User: The target is an ImmA/IrrE family metallo-endopeptidase from Lactobacillaceae, and the binder covers a face where several helices meet two loops rich in aromatic residues.
Target sequence: MNDFIKSIVKTVTERYGTSDPFVIADKSGISIRYVPFDKEPLGQAINFHGQPMILIADILKDSRQRYFVCAHELGHAIEHEDLAGYYASNNHNKGKIEVEADKFAVVLLSELYVEENDDYPHNWSDLVHSYGFPSWNGSQII
Starting binder, a 64-residue minibinder: NDLDDDEPEDGGIARRIARRFIIVLIDIINDPDSAEGLKRLARNSIEEAFSDRSFARKIYDEVR

Predicted complex (target, then binder):
Amino acid sequence: MNDFIKSIVKTVTERYGTSDPFVIADKSGISIRYVPFDKEPLGQAINFHGQPMILIADILKDSRQRYFVCAHELGHAIEHEDLAGYYASNNHNKGKIEVEADKFAVVLLSELYVEENDDYPHNWSDLVHSYGFPSWNGSQII
Amino acid sequence: NDLDDDEPEDGGIARRIARRFIIVLIDIINDPDSAEGLKRLARNSIEEAFSDRSFARKIYDEVR
């Protein structure tokens, strides 16, 4: 399980020369489309007529958060053969697999951070600011 | 309501986010194949999650 995520990230990064999830998707034949999701979801991995696709909410087009969303959905697309198993809005098992996609996003985007900054992110705040991961928001917990 | 425990917890949303990613970060720390920089990020991120108030420190102790 842990070997699987690390192995996949290493493989795709070596194969494509980068850890950028948008470049990896493009070179892997996974189409990325920005769509006007009304309220949810922020991202979705699907297969449309045999074409694997990652859909990203168009409100994220200029947001660093598109990186987290793309990496998370790319994790679903790569780890889980057939995107058919993760049609996000009704996937009753999505919660069980979200941890794996989250780990993929953390590992992949940490490698992208190295690519861009010559060192790993120092802490969670670096991932939040660089790639739009959810913040802890612990300073105002009532 | 659903959030009414006998032992009430503060910051339900922050706790869910911490629980979601703390599991990932601990898994990274415990994976012998994780790069040292990645393990350092994970440890610092857990420390950052607990940097405010005694509640953050409680979560860290609970997850260990």
How does that binder sit on this face?

Expert: It lays two helices across it. On helix 1, F21 and L25 press against the target's W124 and W136, while R20 and D27 form salt bridges with the target's D102 and K103. On helix 2, L38 rests on Y120, L41 covers P121, N123 and L127, and S45 and E48 hydrogen-bond around W124 and S125. The structures are models and the effects on binding are calculated from them; no experiment has tested either. This design is the first current lead.

User: Trial 1 makes two substitutions on helix 2, L38V and E48L. What happens?

Expert: L38 touches the target's Y120. The E48 side chain hydrogen-bonds to S125 and to the backbone of W124 and S125. Predicted affinity is about the same, so the current lead stays. V38 keeps Y120, but L48 only grazes its old neighbours and cannot hydrogen-bond. The pose also shifts, giving the binder's D31 a salt bridge with K103, which may offset that loss.

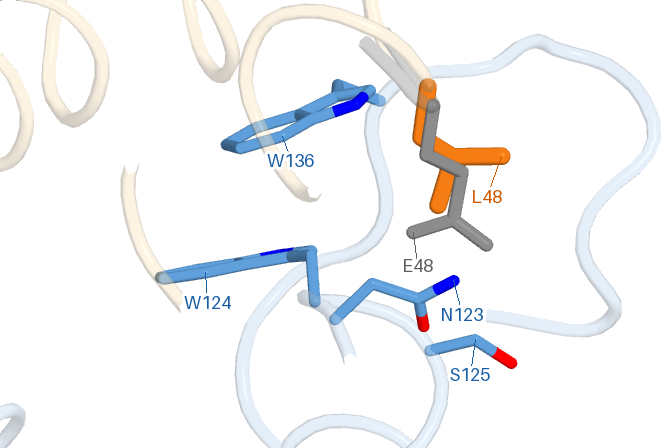
E48L near the target's N123, W124, S125 and W136, with the old side chain gray, the new one orange and the target blue. Dashes in these pictures mark polar contacts in a single prediction; the text counts only contacts that most of the models share.

User: Trial 2 pairs I17R on helix 1 with L41F on helix 2. How does it compare?

Expert: I17 lies against the target's P134, and L41 against P121, N123 and L127. With both substitutions, predicted affinity is higher, and the pair carries forward as the current lead. R17 still covers P134, while F41 adds V106 and W124. The larger aromatic side chain probably covers more of this largely apolar area, though the trial doesn't separate the two changes.

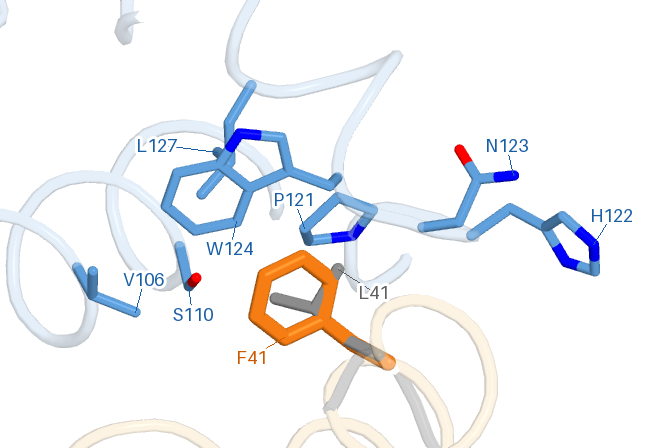
L41F among the target's V106, P121, N123, W124 and L127.

User: Trial 3 tries D27Y and F41E. What do those residues do now, and what follows?

Expert: D27, on helix 1, holds a salt bridge with the target's K103, and F41 has the contacts just described. Predicted affinity is far lower, and the current lead is kept. The model gives no trustworthy pose, so new contacts can't be read. A negative charge among F41's mostly apolar neighbours is a plausible cost, but losing D27's charge could also contribute.

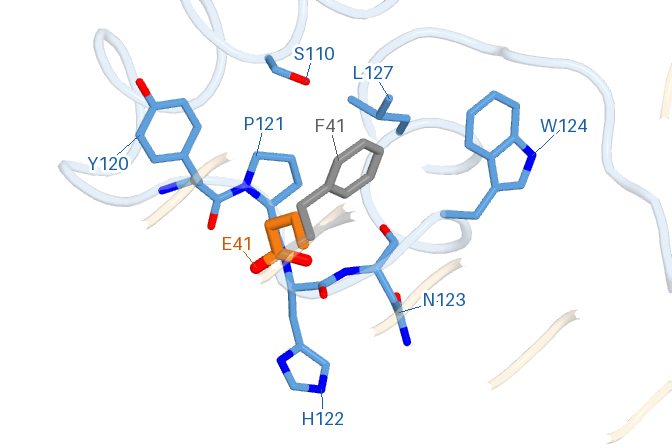
F41E laid onto the earlier design's pose, near the target's P121, N123, W124 and L127.

User: Trial 4 swaps sizes across the helices: F21L and L38F. Where does that lead?

Expert: F21 touches a broad set of target residues: F68, D102, V106, W124, F133, P134 and W136. L38 touches only Y120. Predicted affinity is higher, and this version becomes the current lead. L21 keeps D102, W124 and W136, while F38 holds Y120 and reaches V107 and S110. The wider aromatic contact at 38 may outweigh what 21 gives up, but only the pair was tried.

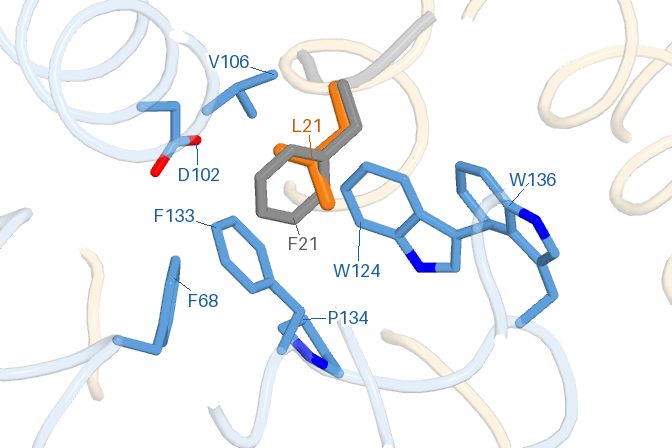
F21L beside the target's D102, V106, W124, P134 and W136.

User: Trial 5 puts charge on helix 2 with F38E and E48R. Does the target accept it?

Expert: F38 covers the target's V107, S110 and Y120; E48 hydrogen-bonds around W124 and S125 and touches W136. Predicted affinity is far lower, so the current lead remains. E38 gains a salt bridge with K6 but sits near the like-charged E111, and R48 is left touching only N123. One new salt bridge probably can't replace the lost aromatic contact and hydrogen bonds.

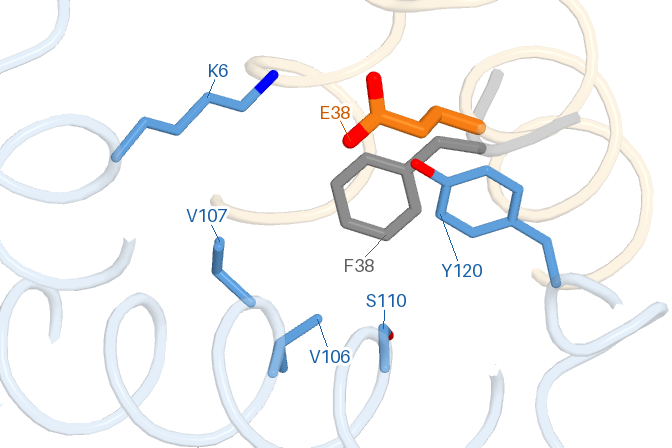
F38E near the target's K6, V107, S110 and Y120.

User: Trial 6 adds a little bulk on each helix, V24I and A49L. What changes?

Expert: V24 nestles against the target's D102, K103 and V106, and A49 against W136. Predicted affinity is lower, and the current lead stands. Both new side chains touch the same residues as before, so their contacts don't explain the drop. One hint is that the binder's S45 loses its backbone hydrogen bond to W136; extra bulk nearby may be responsible.

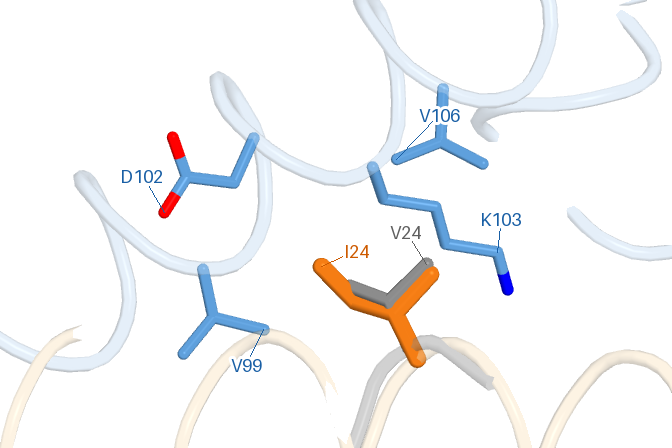
V24I against the target's D102, K103 and V106.

User: Trial 7 combines L25I with A49G. And here?

Expert: L25 touches the target's W124 and W136, and A49 touches W136. Predicted affinity is far lower; the current lead is unchanged. I25 keeps W124 but loses W136, and G49 scarcely reaches it. Thinner apolar cover over W136 is a likely cause, with the two shares unresolved.

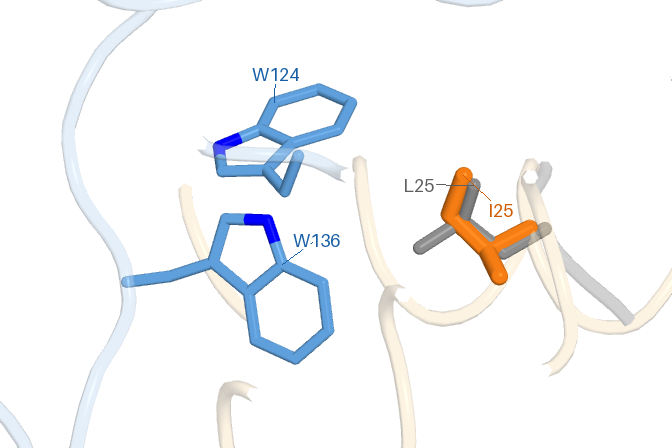
L25I beside the target's W124 and W136.

User: Trial 8 makes two helix 1 residues polar but uncharged, L21Q and D27N. How does it fare?

Expert: L21 rests on the target's D102, W124 and W136, while D27 pairs with K103. Predicted affinity is about the same, so the current lead holds. Q21 keeps both tryptophans, but N27 loses the salt bridge. New hydrogen bonds from the binder's N44 to H122 and E48 to W136 may compensate.

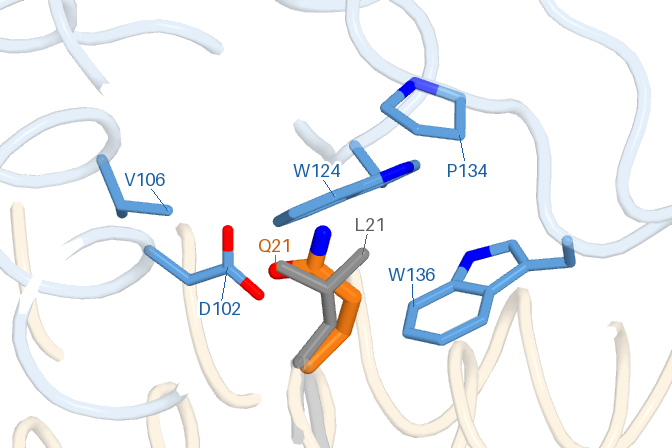
L21Q near the target's D102, W124 and W136.

User: Trial 9 works at the binder's two ends, with D2N and D52E. What do they do?

Expert: D2, in the leading loop, has no steady contact with the target. D52, near the end of helix 2, touches W136 and N137. Predicted affinity is higher, and both substitutions carry forward in a new current lead. E52 keeps W136, and the neighbouring R53 takes over N137. Other contacts disappear on helix 1, so the contacts don't really explain the gain.

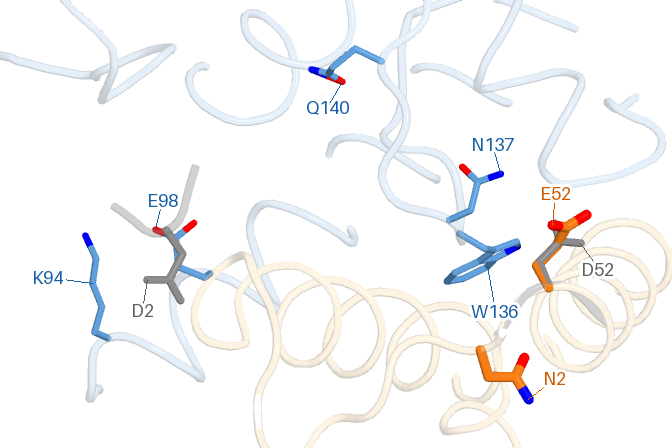
D52E and D2N, with the target's E98, W136, N137 and Q140.

User: Trial 10 changes helix 2 with F38L and E48Y. What is the effect?

Expert: F38 covers the target's V107, S110 and Y120. E48 hydrogen-bonds to S125, both side chain and backbone, and touches W136. Predicted affinity is far lower, and the current lead stays put. L38 retains only Y120; Y48 still touches S125 and W136 but makes no hydrogen bond. The smaller side chain at 38 and the lost bonds at 48 could each matter.

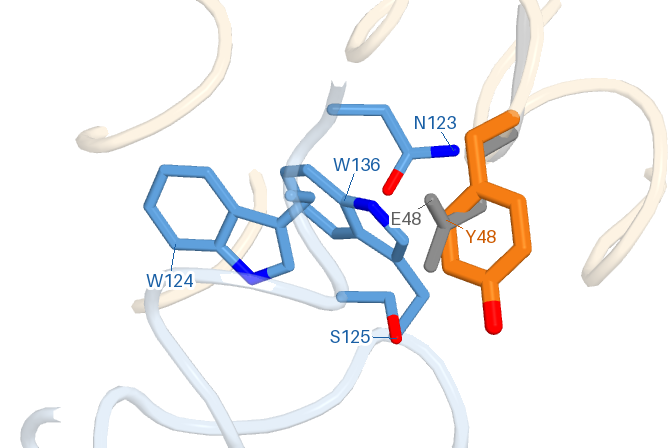
E48Y near the target's N123, W124, S125 and W136.

User: Trial 11 places leucine at two helix 2 positions, F41L and A49L. Any difference?

Expert: F41 spans the target's P121, N123, W124 and L127, and A49 sits on W136. Predicted affinity is far lower, leaving the current lead in place. L41 loses W124. L49 still touches W136, but the binder's E48 and R53 no longer do, perhaps because the larger side chain crowds them.

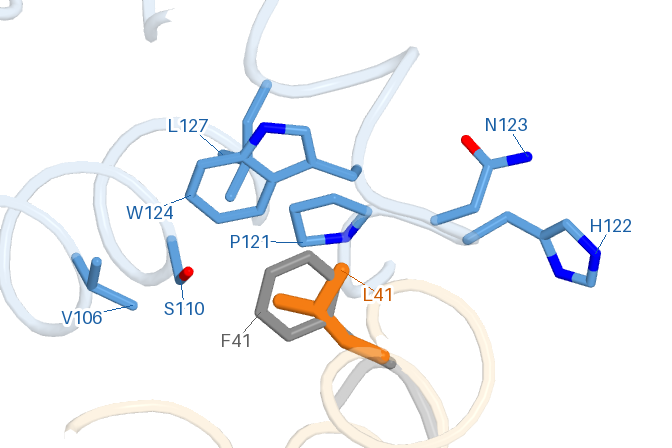
F41L among the target's P121, N123, W124 and L127.

User: Trial 12 tests D27E and S45A. What do the models show?

Expert: D27 pairs with the target's K103. S45 uses its side chain to hydrogen-bond to the backbone of W124, and its own backbone to bond to W136. Predicted affinity is about the same, and the current lead remains. E27 keeps the salt bridge; A45 loses the side-chain bond but keeps the backbone one. The serine hydroxyl therefore seems to contribute little.

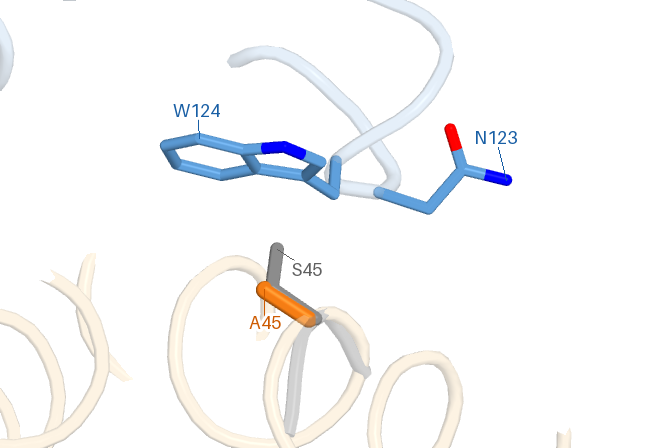
S45A beside the target's N123 and W124.

User: Trial 13 keeps working there, with S45Y and E48Q. What is the result?

Expert: S45 has the W124 and W136 contacts just described, and E48 bonds to the target's S125. Predicted affinity is far lower, so the current lead is retained. No reliable pose emerges, and the new contacts are unknown. Tyrosine may simply be too large where serine lies close to W124, though E48Q could share the blame.

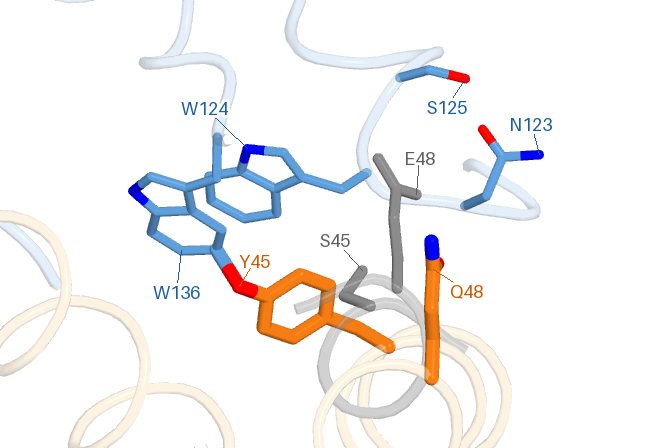
S45Y and E48Q near the target's N123, W124, S125 and W136.

User: Trial 14 brings A18E on helix 1 and E48V on helix 2. How do they do?

Expert: A18 touches the target's W136; E48 touches it too, besides bonding to S125. Predicted affinity is far lower, and the current lead survives. E18 and V48 both still reach W136, but valine can't hydrogen-bond to S125. That loss may count, as may the new charge beside the tryptophan.

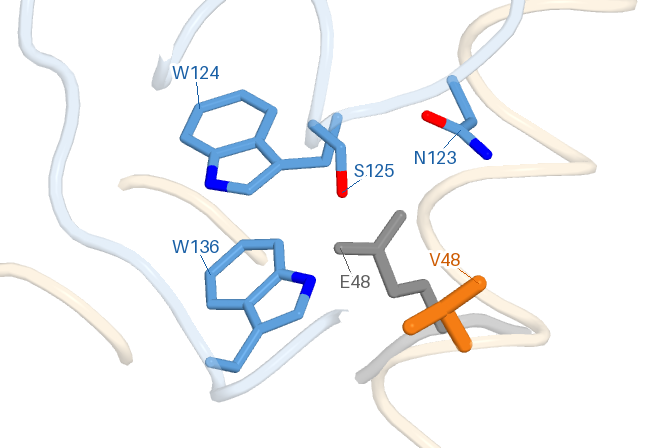
E48V near the target's W124, S125 and W136.

User: Trial 15 substitutes R17Q and F38Y. What comes of it?

Expert: R17 lies on the target's P134, and F38 on V107, S110 and Y120. Predicted affinity is about the same, with no change of current lead. Q17 keeps P134; Y38 keeps S110 and Y120 but drops V107. Retaining an aromatic ring at 38 probably preserves most of what matters there.

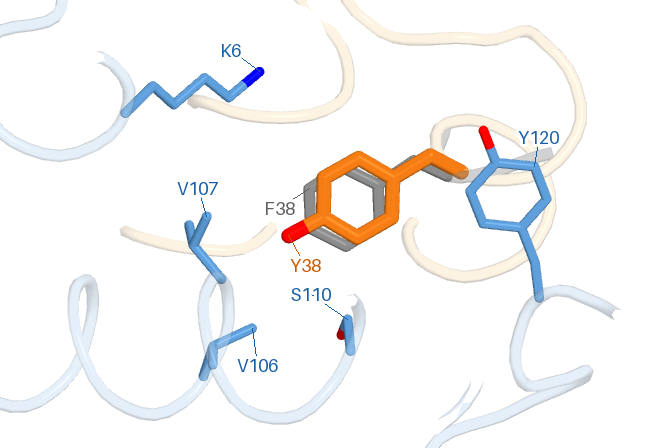
F38Y near the target's V107, S110 and Y120.

User: Trial 16 pairs R40K with S45Y. What now?

Expert: R40 only brushes the target's H122, while S45 bonds to W124 and W136. Predicted affinity is far lower, and the current lead stays. Again the pose can't be trusted. Since R40K preserves the positive charge, the bulky Y45 is the likelier problem, though not a proven one.

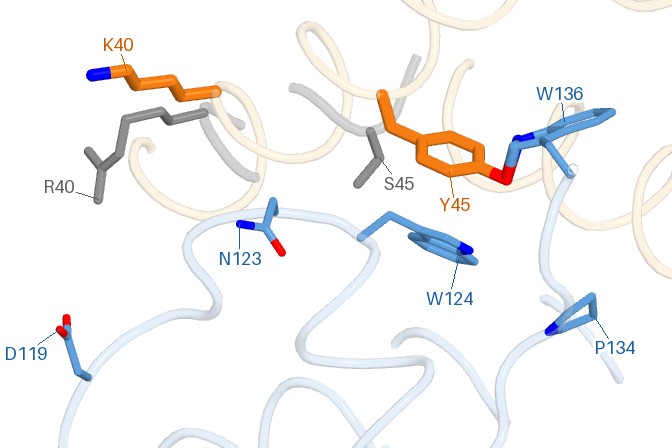
S45Y and R40K, with the target's D119, N123, W124 and W136.

User: Trial 17 enlarges two small residues of helix 2, G37F and A49V. What follows?

Expert: G37 barely meets the target's Y120, and A49 rests on W136. Predicted affinity is far lower; the current lead is untouched. F37 does cover Y120, but the binder's A35 and F38 let go of it. V49 keeps W136 while E48 loses it. The added bulk probably displaces useful neighbours.

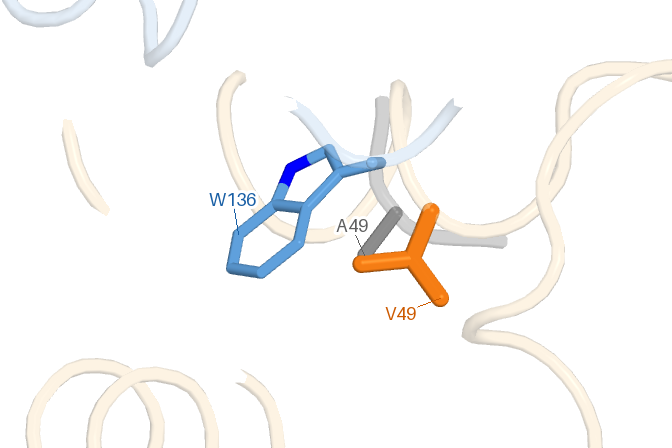
A49V against the target's W136.

User: Trial 18 tries A18V and D31N. What do they alter?

Expert: A18 touches the target's W136. D31, in the loop between the helices, pairs with K6 but lies near the like-charged D3. Predicted affinity is about the same, so the current lead is kept. V18 still covers W136, and N31 trades the K6 salt bridge for a hydrogen bond with D3, a roughly even exchange.

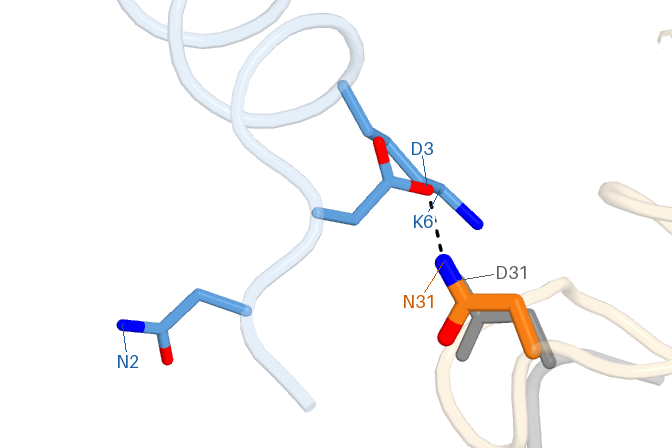
D31N near the target's N2, D3 and K6.

User: Which design finishes as the best, and how does it differ from the start?

Expert: The version from trial 9 does. It carries D2N, I17R, F21L, L38F, L41F and D52E, and its predicted affinity is far higher than the starting design's.
Final sequence: NNLDDDEPEDGGIARRRARRLIIVLIDIINDPDSAEGFKRFARNSIEEAFSERSFARKIYDEVR

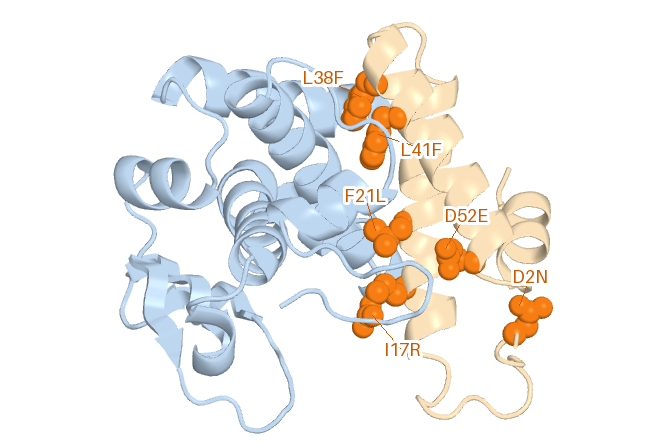
The whole final complex, target pale blue and binder pale orange, with the side chains that differ from the start as orange spheres.

User: So what does this target want from a binder?

Expert: The predictions favor aromatic side chains at 38 and 41, facing Y120 and the P121 to L127 stretch. Phenylalanine or tyrosine serves at 38; glutamate does badly at either position, and leucine looks weaker, always with a partner change. Around W136, they favor leucine at 25 and alanine at 49, where glycine, valine and leucine all came with losses. Position 18 tolerates valine, but glutamate there is doubtful.

Position 45 should stay small: alanine is accepted, while tyrosine fails in two pairings. Glutamate at 48 is the safest choice for bonding to S125, although leucine held level in the starting design. An acid at 27 suits K103, yet asparagine is tolerated, as are leucine or glutamine at 21 and arginine or glutamine at 17. What to avoid is bulk at 37, 45 and 49, and charge where the aromatics sit. Most substitutions were tested in pairs, so these are leanings, not isolated effects.